# Design review: a minibinder for ribosomal protein bS18

The target was the bacterial small ribosomal subunit protein bS18.

Target sequence: MPVKSHSNVQTKQCYFCTANTKQIDYKDSEILRNFLNPQSKILPKRRTGLCATHQRMLSRSVKRARVMGFVPFTTR

Starting binder: SRDERELRRLIREVARLVGGFGRDHREFRRYAREILDLVRDGEGRLSRREFRRRVTFHAMRVARYQRRILRRPISREQRRALFALADLQLDLID

Structure prediction before any mutation:
Amino acid sequence: MPVKSHSNVQTKQCYFCTANTKQIDYKDSEILRNFLNPQSKILPKRRTGLCATHQRMLSRSVKRARVMGFVPFTTR
Amino acid sequence: SRDERELRRLIREVARLVGGFGRDHREFRRYAREILDLVRDGEGRLSRREFRRRVTFHAMRVARYQRRILRRPISREQRRALFALADLQLDLID
Repeated sequence: MPVKSHSNVQTKQCYFCTANTKQIDYKDSEILRNFLNPQSKILPKRRTGLCATHQRMLSRSVKRARVMGFVPFTTR
Repeated sequence: SRDERELRRLIREVARLVGGFGRDHREFRRYAREILDLVRDGEGRLSRREFRRRVTFHAMRVARYQRRILRRPISREQRRALFALADLQLDLID
């Protein structure tokens, strides 16, 4: 499910809560990229639809992925 | 320290399981040693910010080596060793 809300009446739900995710894996760059804008910045919680807990996990995982080279550092 | 001992153990394990191949392996050993030296000597000498900055620099270079290895067909054991080392390095940066 894309992270951005679209058309029609849908209840926004945290993607990771729905998947019952206990940890967000920094190695899975395809999933992480769904929560980045084209400049590889982490989308704000409002845009991701994630709960506060998973938003923090996402932020940590993206930062670790950047060190490891799985996700690019932000562009200007 | 415990982090120093665990780091040394993981560096040796990666070297044993995936090592022995030329310039890339020598670079891995150099950058991994630099992180080890920082853990041994640098935490008491450097600010937390400077320590993290220096560890991050060397960890990124070790990660380049790891990414090259991960492009090859490697065993589950080899993959686990590479990521165990990566996870420890990332924890040092946190």

All structures and binding outcomes described here were computed, and none was measured.

## Helix 3 beside target Val67 and Phe73

The first step, Ala59→Gly/Met60→Arg in binder helix 3, gave a far poorer predicted binder than the starting design. Met60 had rested against target Val67 and Phe73, while Ala59 only grazed Val67. The variant could not be placed reliably on the target. Arginine may have been ill suited to this nonpolar patch, and glycine may have loosened the helix, but their effects could not be separated.

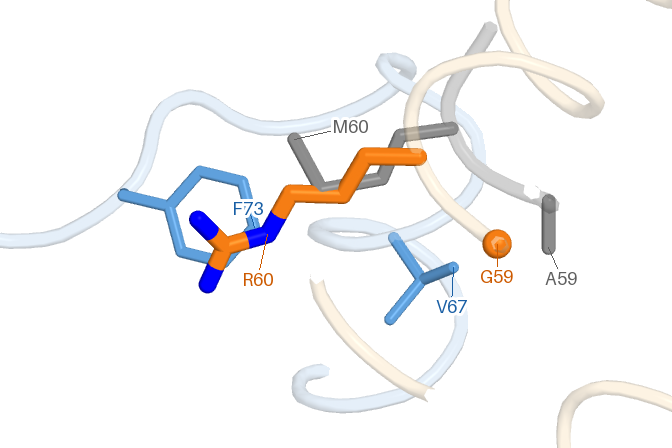
Ala59→Gly/Met60→Arg near target Val67 and Phe73, with old side chains in gray, new ones in orange and target residues in blue. Throughout, dashed lines are the polar contacts of just the one model drawn; the text goes by what most predictions agree on, which may be fewer bonds.

## Helix 4 and the end of the chain

Leu90→Asp, in helix 4 of the starting design, made binding much less likely by the model. The leucine had nestled among target Tyr26, Arg64, Val67 and Met68, and with aspartate no dependable complex emerged. Although target arginines lay nearby, burying a short, charged side chain in this largely nonpolar site was probably too costly.

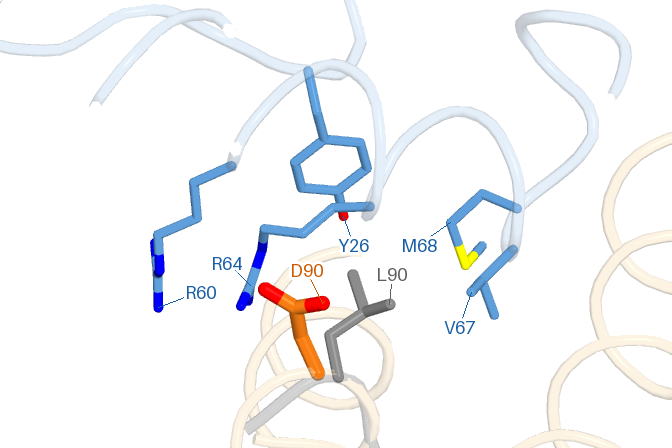
Leu90→Asp laid onto the earlier design's pose, with target Tyr26, Arg60, Arg64, Val67 and Met68.

In the same helix, Phe83→Leu produced a much poorer predicted binder than the start. Phenylalanine had lain against target Tyr26, Lys27 and Phe70, whereas leucine reached only Lys27. The loss of the aromatic partners suggested that a broad, flat ring mattered here.

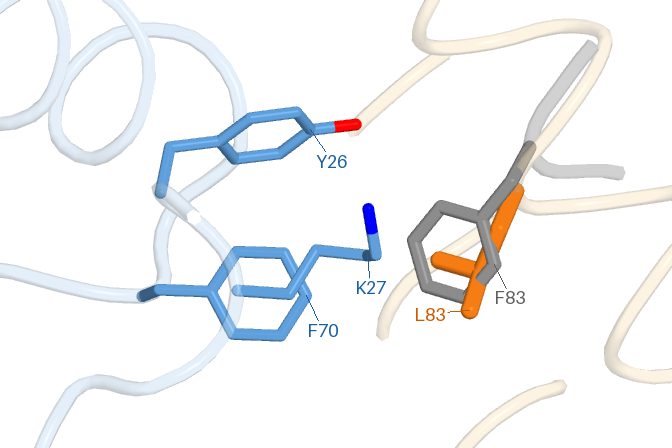
Phe83→Leu beside target Tyr26, Lys27 and Phe70.

With Phe83→Met, the model judged the design far less likely to bind than the start. The ring's contacts with target Tyr26, Lys27 and Phe70 gave way to an uncertain placement of the whole binder. Methionine is nonpolar and flexible but, like leucine, apparently could not stand in for an aromatic face.

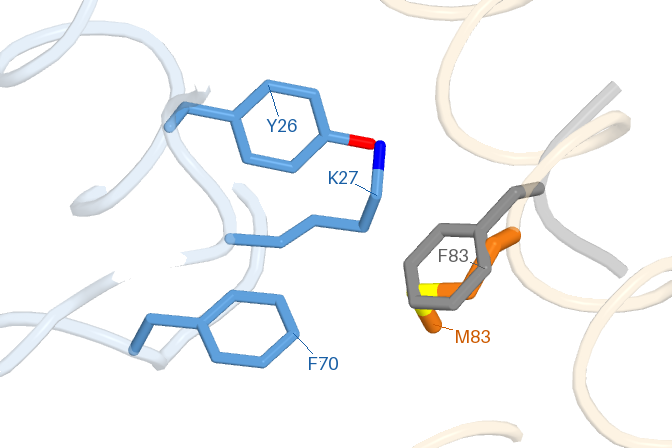
Phe83→Met beside target Tyr26, Lys27 and Phe70.

Asp94→Gln, at the binder's last residue, led to a far poorer predicted binder. The aspartate had formed salt bridges with target Arg60 and Arg64, and the variant had no well-defined bound arrangement. Glutamine can form hydrogen bonds but is neutral, so the negative charge was probably what counted. The starting sequence remained the best design so far.

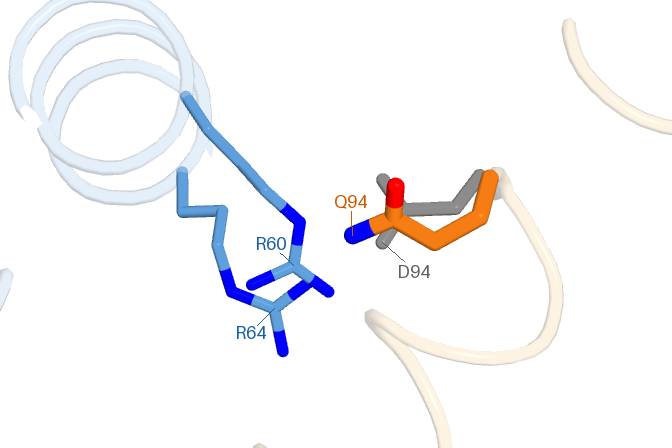
Asp94→Gln laid onto the earlier design's pose, with target Arg60 and Arg64.

## Along the target helix from Arg60 to Met68

Ala59→Leu in helix 3 made the design more likely to bind, by the model, and it became the best design so far. Where alanine had scarcely reached target Val67, leucine settled against it, although binder Arg67 lost its contact with target Gly69. The larger nonpolar side chain plausibly filled space that alanine had left open.

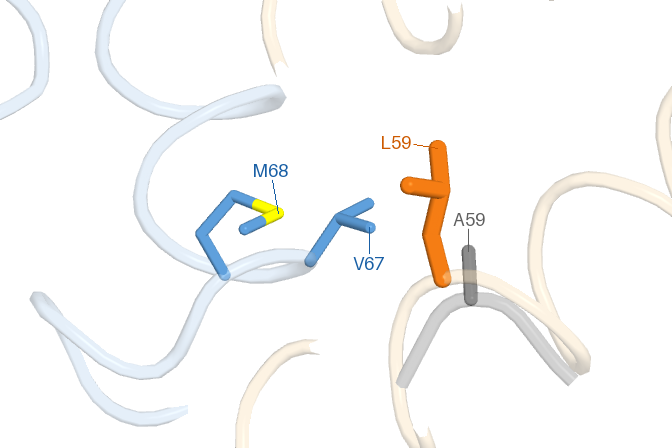
Ala59→Leu next to target Val67 and Met68.

On the design carrying Leu59, Leu90→Gln yielded a much poorer predicted binder and was dropped. Leucine's fit among target Tyr26, Arg64, Val67 and Met68 was replaced by no credible docking. Because glutamine is uncharged, the earlier trouble with aspartate probably went beyond charge: this site seemed to need a nonpolar side chain.

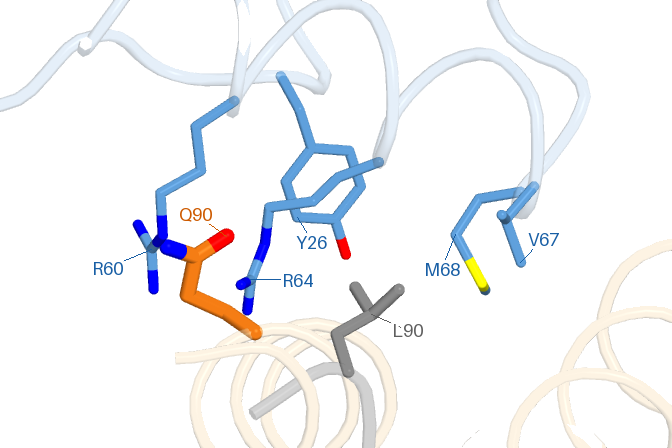
Leu90→Gln laid onto the earlier design's pose, among target Tyr26, Arg60, Arg64, Val67 and Met68.

The next step, Leu7→Val/Met60→Gln, left the design far less likely to bind in the model and was not kept. Binder Leu7, in helix 1, had made no lasting target contact, while Met60 had touched target Val67 and Phe73. The variant's position on the target was unresolved. A polar residue at position 60 was again a reasonable suspect, but valine, which is less comfortable in helices, could also have disturbed the fold.

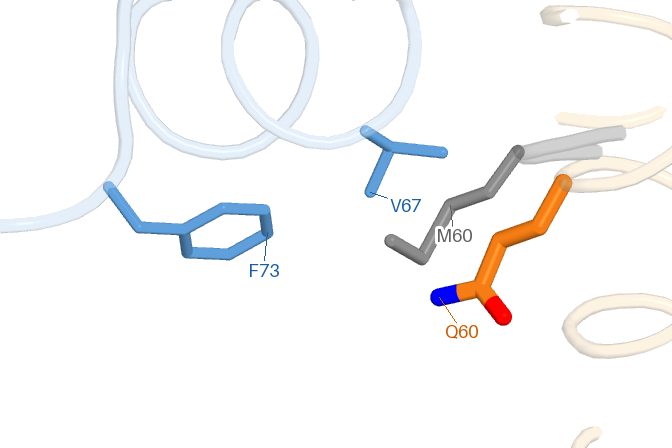
Met60→Gln near target Val67 and Phe73.

Asp91→Val in helix 4 gave a far poorer predicted binder than the best design so far. Like Asp94, this aspartate had paired with target Arg60 and Arg64, and without it the model found no convincing complex. The lost charge pairing was the likeliest cause, perhaps compounded by valine's low helix preference.

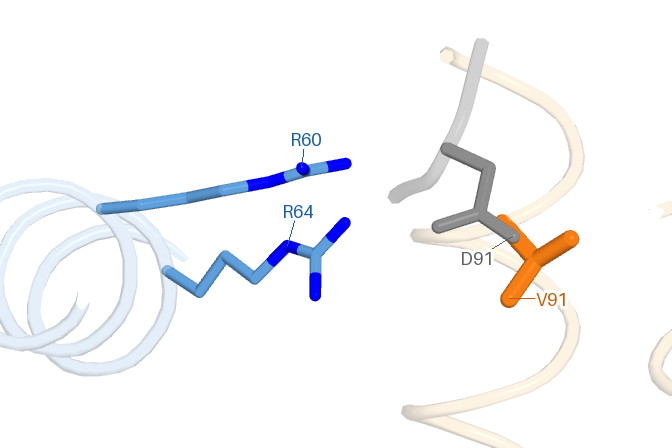
Asp91→Val facing target Arg60 and Arg64.

## Helix 2

Tyr31→His in binder helix 2 made a better predicted binder and was carried forward with Leu59. Neither side chain held a persistent contact with the target, though binder Arg67 regained its contact with target Gly69. The contacts did not clearly explain the gain; an indirect effect on the binder's fold was possible.

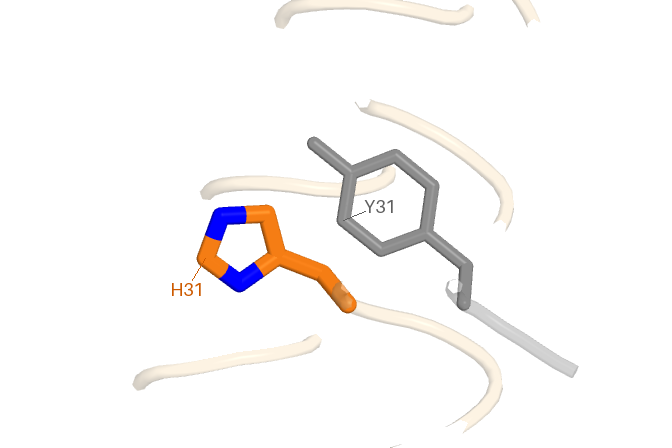
Tyr31→His, with no target residue close enough to be drawn.

## Helices 3 and 4 around target Met68 and Tyr26

After Leu90→Phe, the design was much less likely to bind, by the model, than the best design so far. The binder adopted a different pose, in which phenylalanine met target Lys63, Arg66 and Phe73 instead of leucine's partners Tyr26, Arg64, Val67 and Met68. The ring was presumably too bulky for the original site, so shape appeared to matter along with nonpolar character.

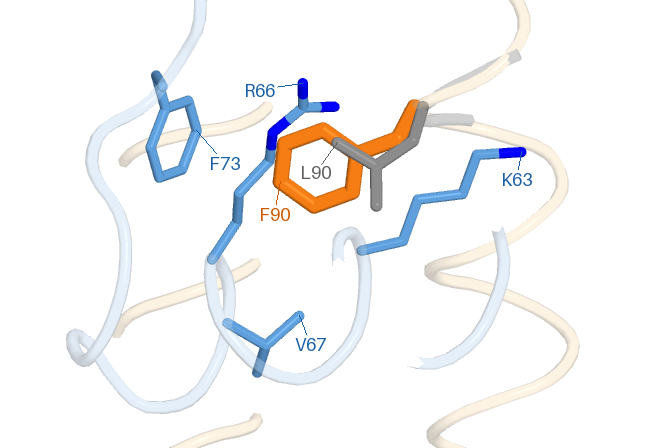
Leu90→Phe with the old binder laid onto the new pose, near target Lys63, Arg66, Val67 and Phe73.

Ala63→Leu in helix 3 resulted in a far poorer predicted binder and was set aside. Leucine kept alanine's contact with target Met68, but the surroundings changed. Binder Arg67 gained a hydrogen bond to the backbone of target Val67 and a contact with Met68, and binder Phe83 picked up target Tyr26. Meanwhile, binder Leu59 left target Val67 and Met68, and binder Met60 left target Phe73. The added bulk may have levered that stretch of helix away.

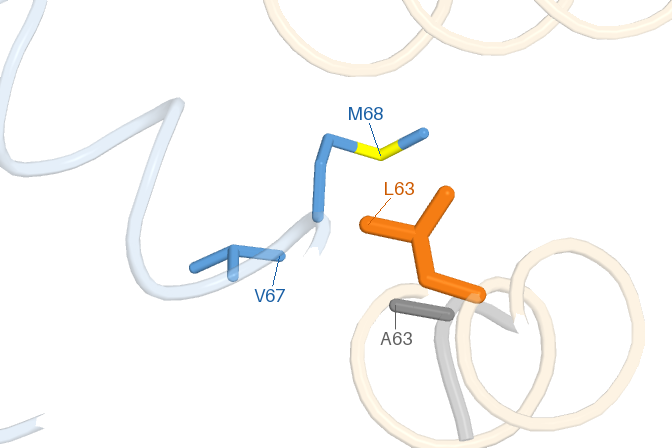
Ala63→Leu with the old binder laid onto the new pose, beside target Val67 and Met68.

The paired substitutions Phe83→Trp/Leu90→Val made modelled binding far less likely and were discarded. The binder shifted, moving position 83 from target Lys27 and Phe70 to Tyr26 and Arg64, while Val90 touched only target Lys63 in place of leucine's usual site. Binder Leu59 and Ile93 reached target Phe73, but Leu59 lost target Val67 and Met68, and binder Met60 also lost Val67. The larger ring, the shorter valine or both could have upset the fit.

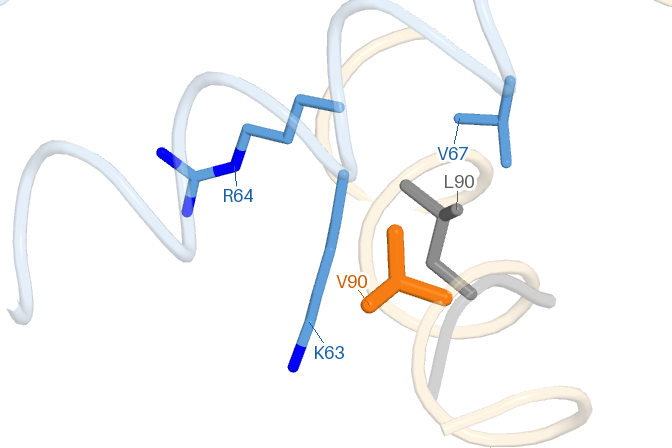
Leu90→Val with the old binder laid onto the new pose, near target Lys63, Arg64 and Val67.

Ala63→Lys was a much poorer predicted binder than the best design so far. Lysine still touched target Met68, yet binder Leu59, Met60 and Arg67 parted from target Met68, Val67 and Gly69, respectively. Since both a nonpolar and a charged replacement disrupted neighbouring contacts, limited room at position 63 was the simplest explanation.

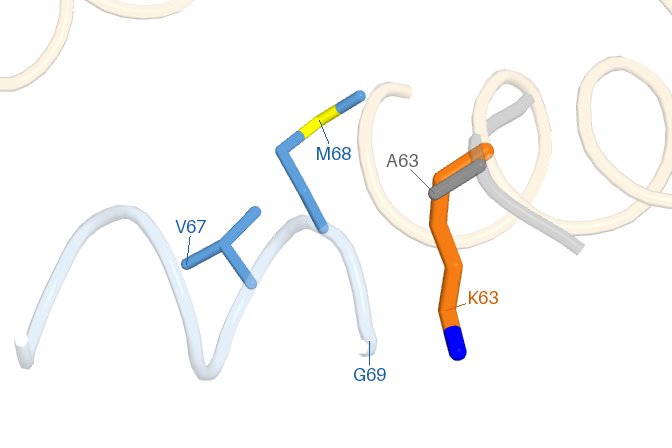
Ala63→Lys beside target Val67, Met68 and Gly69.

With Arg79→Asp/Phe83→Arg in helix 4, the model found binding far less likely, and neither substitution was retained. Arg79 had only brushed target Lys27, whereas Asp79 formed a hydrogen bond to target Tyr26. Arg83 exchanged the ring's contacts with target Lys27 and Phe70 for Tyr26, and brought its positive charge close to target Lys27 and Arg64.

In the shifted pose, binder Leu82 met target Met68, binder Asp87 formed a salt bridge with target Arg64, and binder Leu90 touched target Lys63. However, binder Leu59 and Met60 came off target Val67, and Leu59 also lost Met68. Charge repulsion and the missing ring may both have contributed, though Asp79 could not be ruled out.

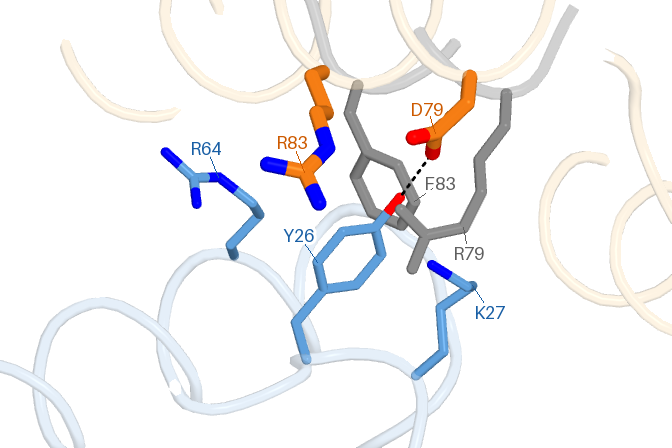
Arg79→Asp/Phe83→Arg with the old binder laid onto the new pose, near target Tyr26, Lys27 and Arg64.

Phe28→Met/Gln66→Met, in helices 2 and 3, produced a better predicted binder, and both substitutions were kept. Gln66 had hardly reached target Met68, whereas Met66 lay against it, and binder Arg67 gained contact with target Phe70. Position 28 had no stable target contact before or after. More nonpolar cover for Met68 was a plausible reason, but neither substitution was tested alone.

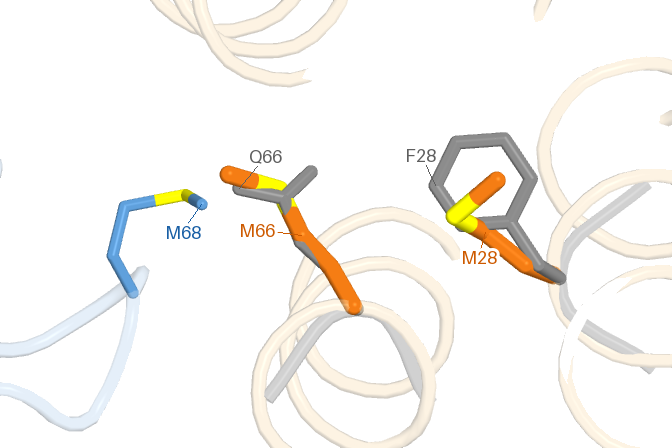
Phe28→Met/Gln66→Met, shown with target Met68.

## The whole interface

The best design overall carried Phe28→Met/Tyr31→His/Ala59→Leu/Gln66→Met. It was a far better predicted binder than the start, and its interface was modelled with confidence.

Final binder: SRDERELRRLIREVARLVGGFGRDHREMRRHAREILDLVRDGEGRLSRREFRRRVTFHLMRVARYMRRILRRPISREQRRALFALADLQLDLID

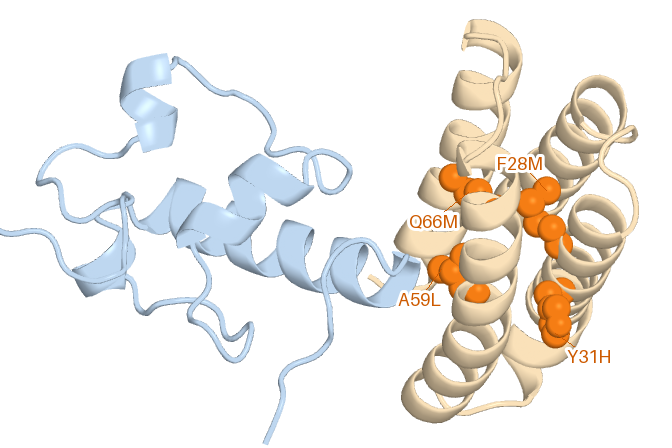
The final complex, with the target in pale blue, the binder in pale orange and side chains that differ from the start as orange spheres.

The predictions favored a closely fitted nonpolar surface over target Val67 and Met68. Binder Leu90 sat at its centre, supported by Leu59, Met66, Ala86 and Ile93, with Met60 extending to target Phe73 and a small alanine at position 63. At binder position 83, they favored phenylalanine against target Tyr26, Lys27 and Phe70.

Around this core, they favored acidic side chains at binder positions 91 and 94, paired with target Arg60 and Arg64. The final design also kept hydrogen bonds from binder Asp87 to target Tyr26 and from binder Arg67 to the backbone of target Met68, though neither binder residue was varied.

The predictions argued against polar residues or phenylalanine at binder position 90, larger side chains at 63, losing the ring at 83, and removing the charge at 91 or 94. Polar residues at 60 also looked unfavorable, but only in paired substitutions. The room for added nonpolar contact appeared to lie at the rim, where side chains such as those at 59 and perhaps 66 had fallen just short of the target.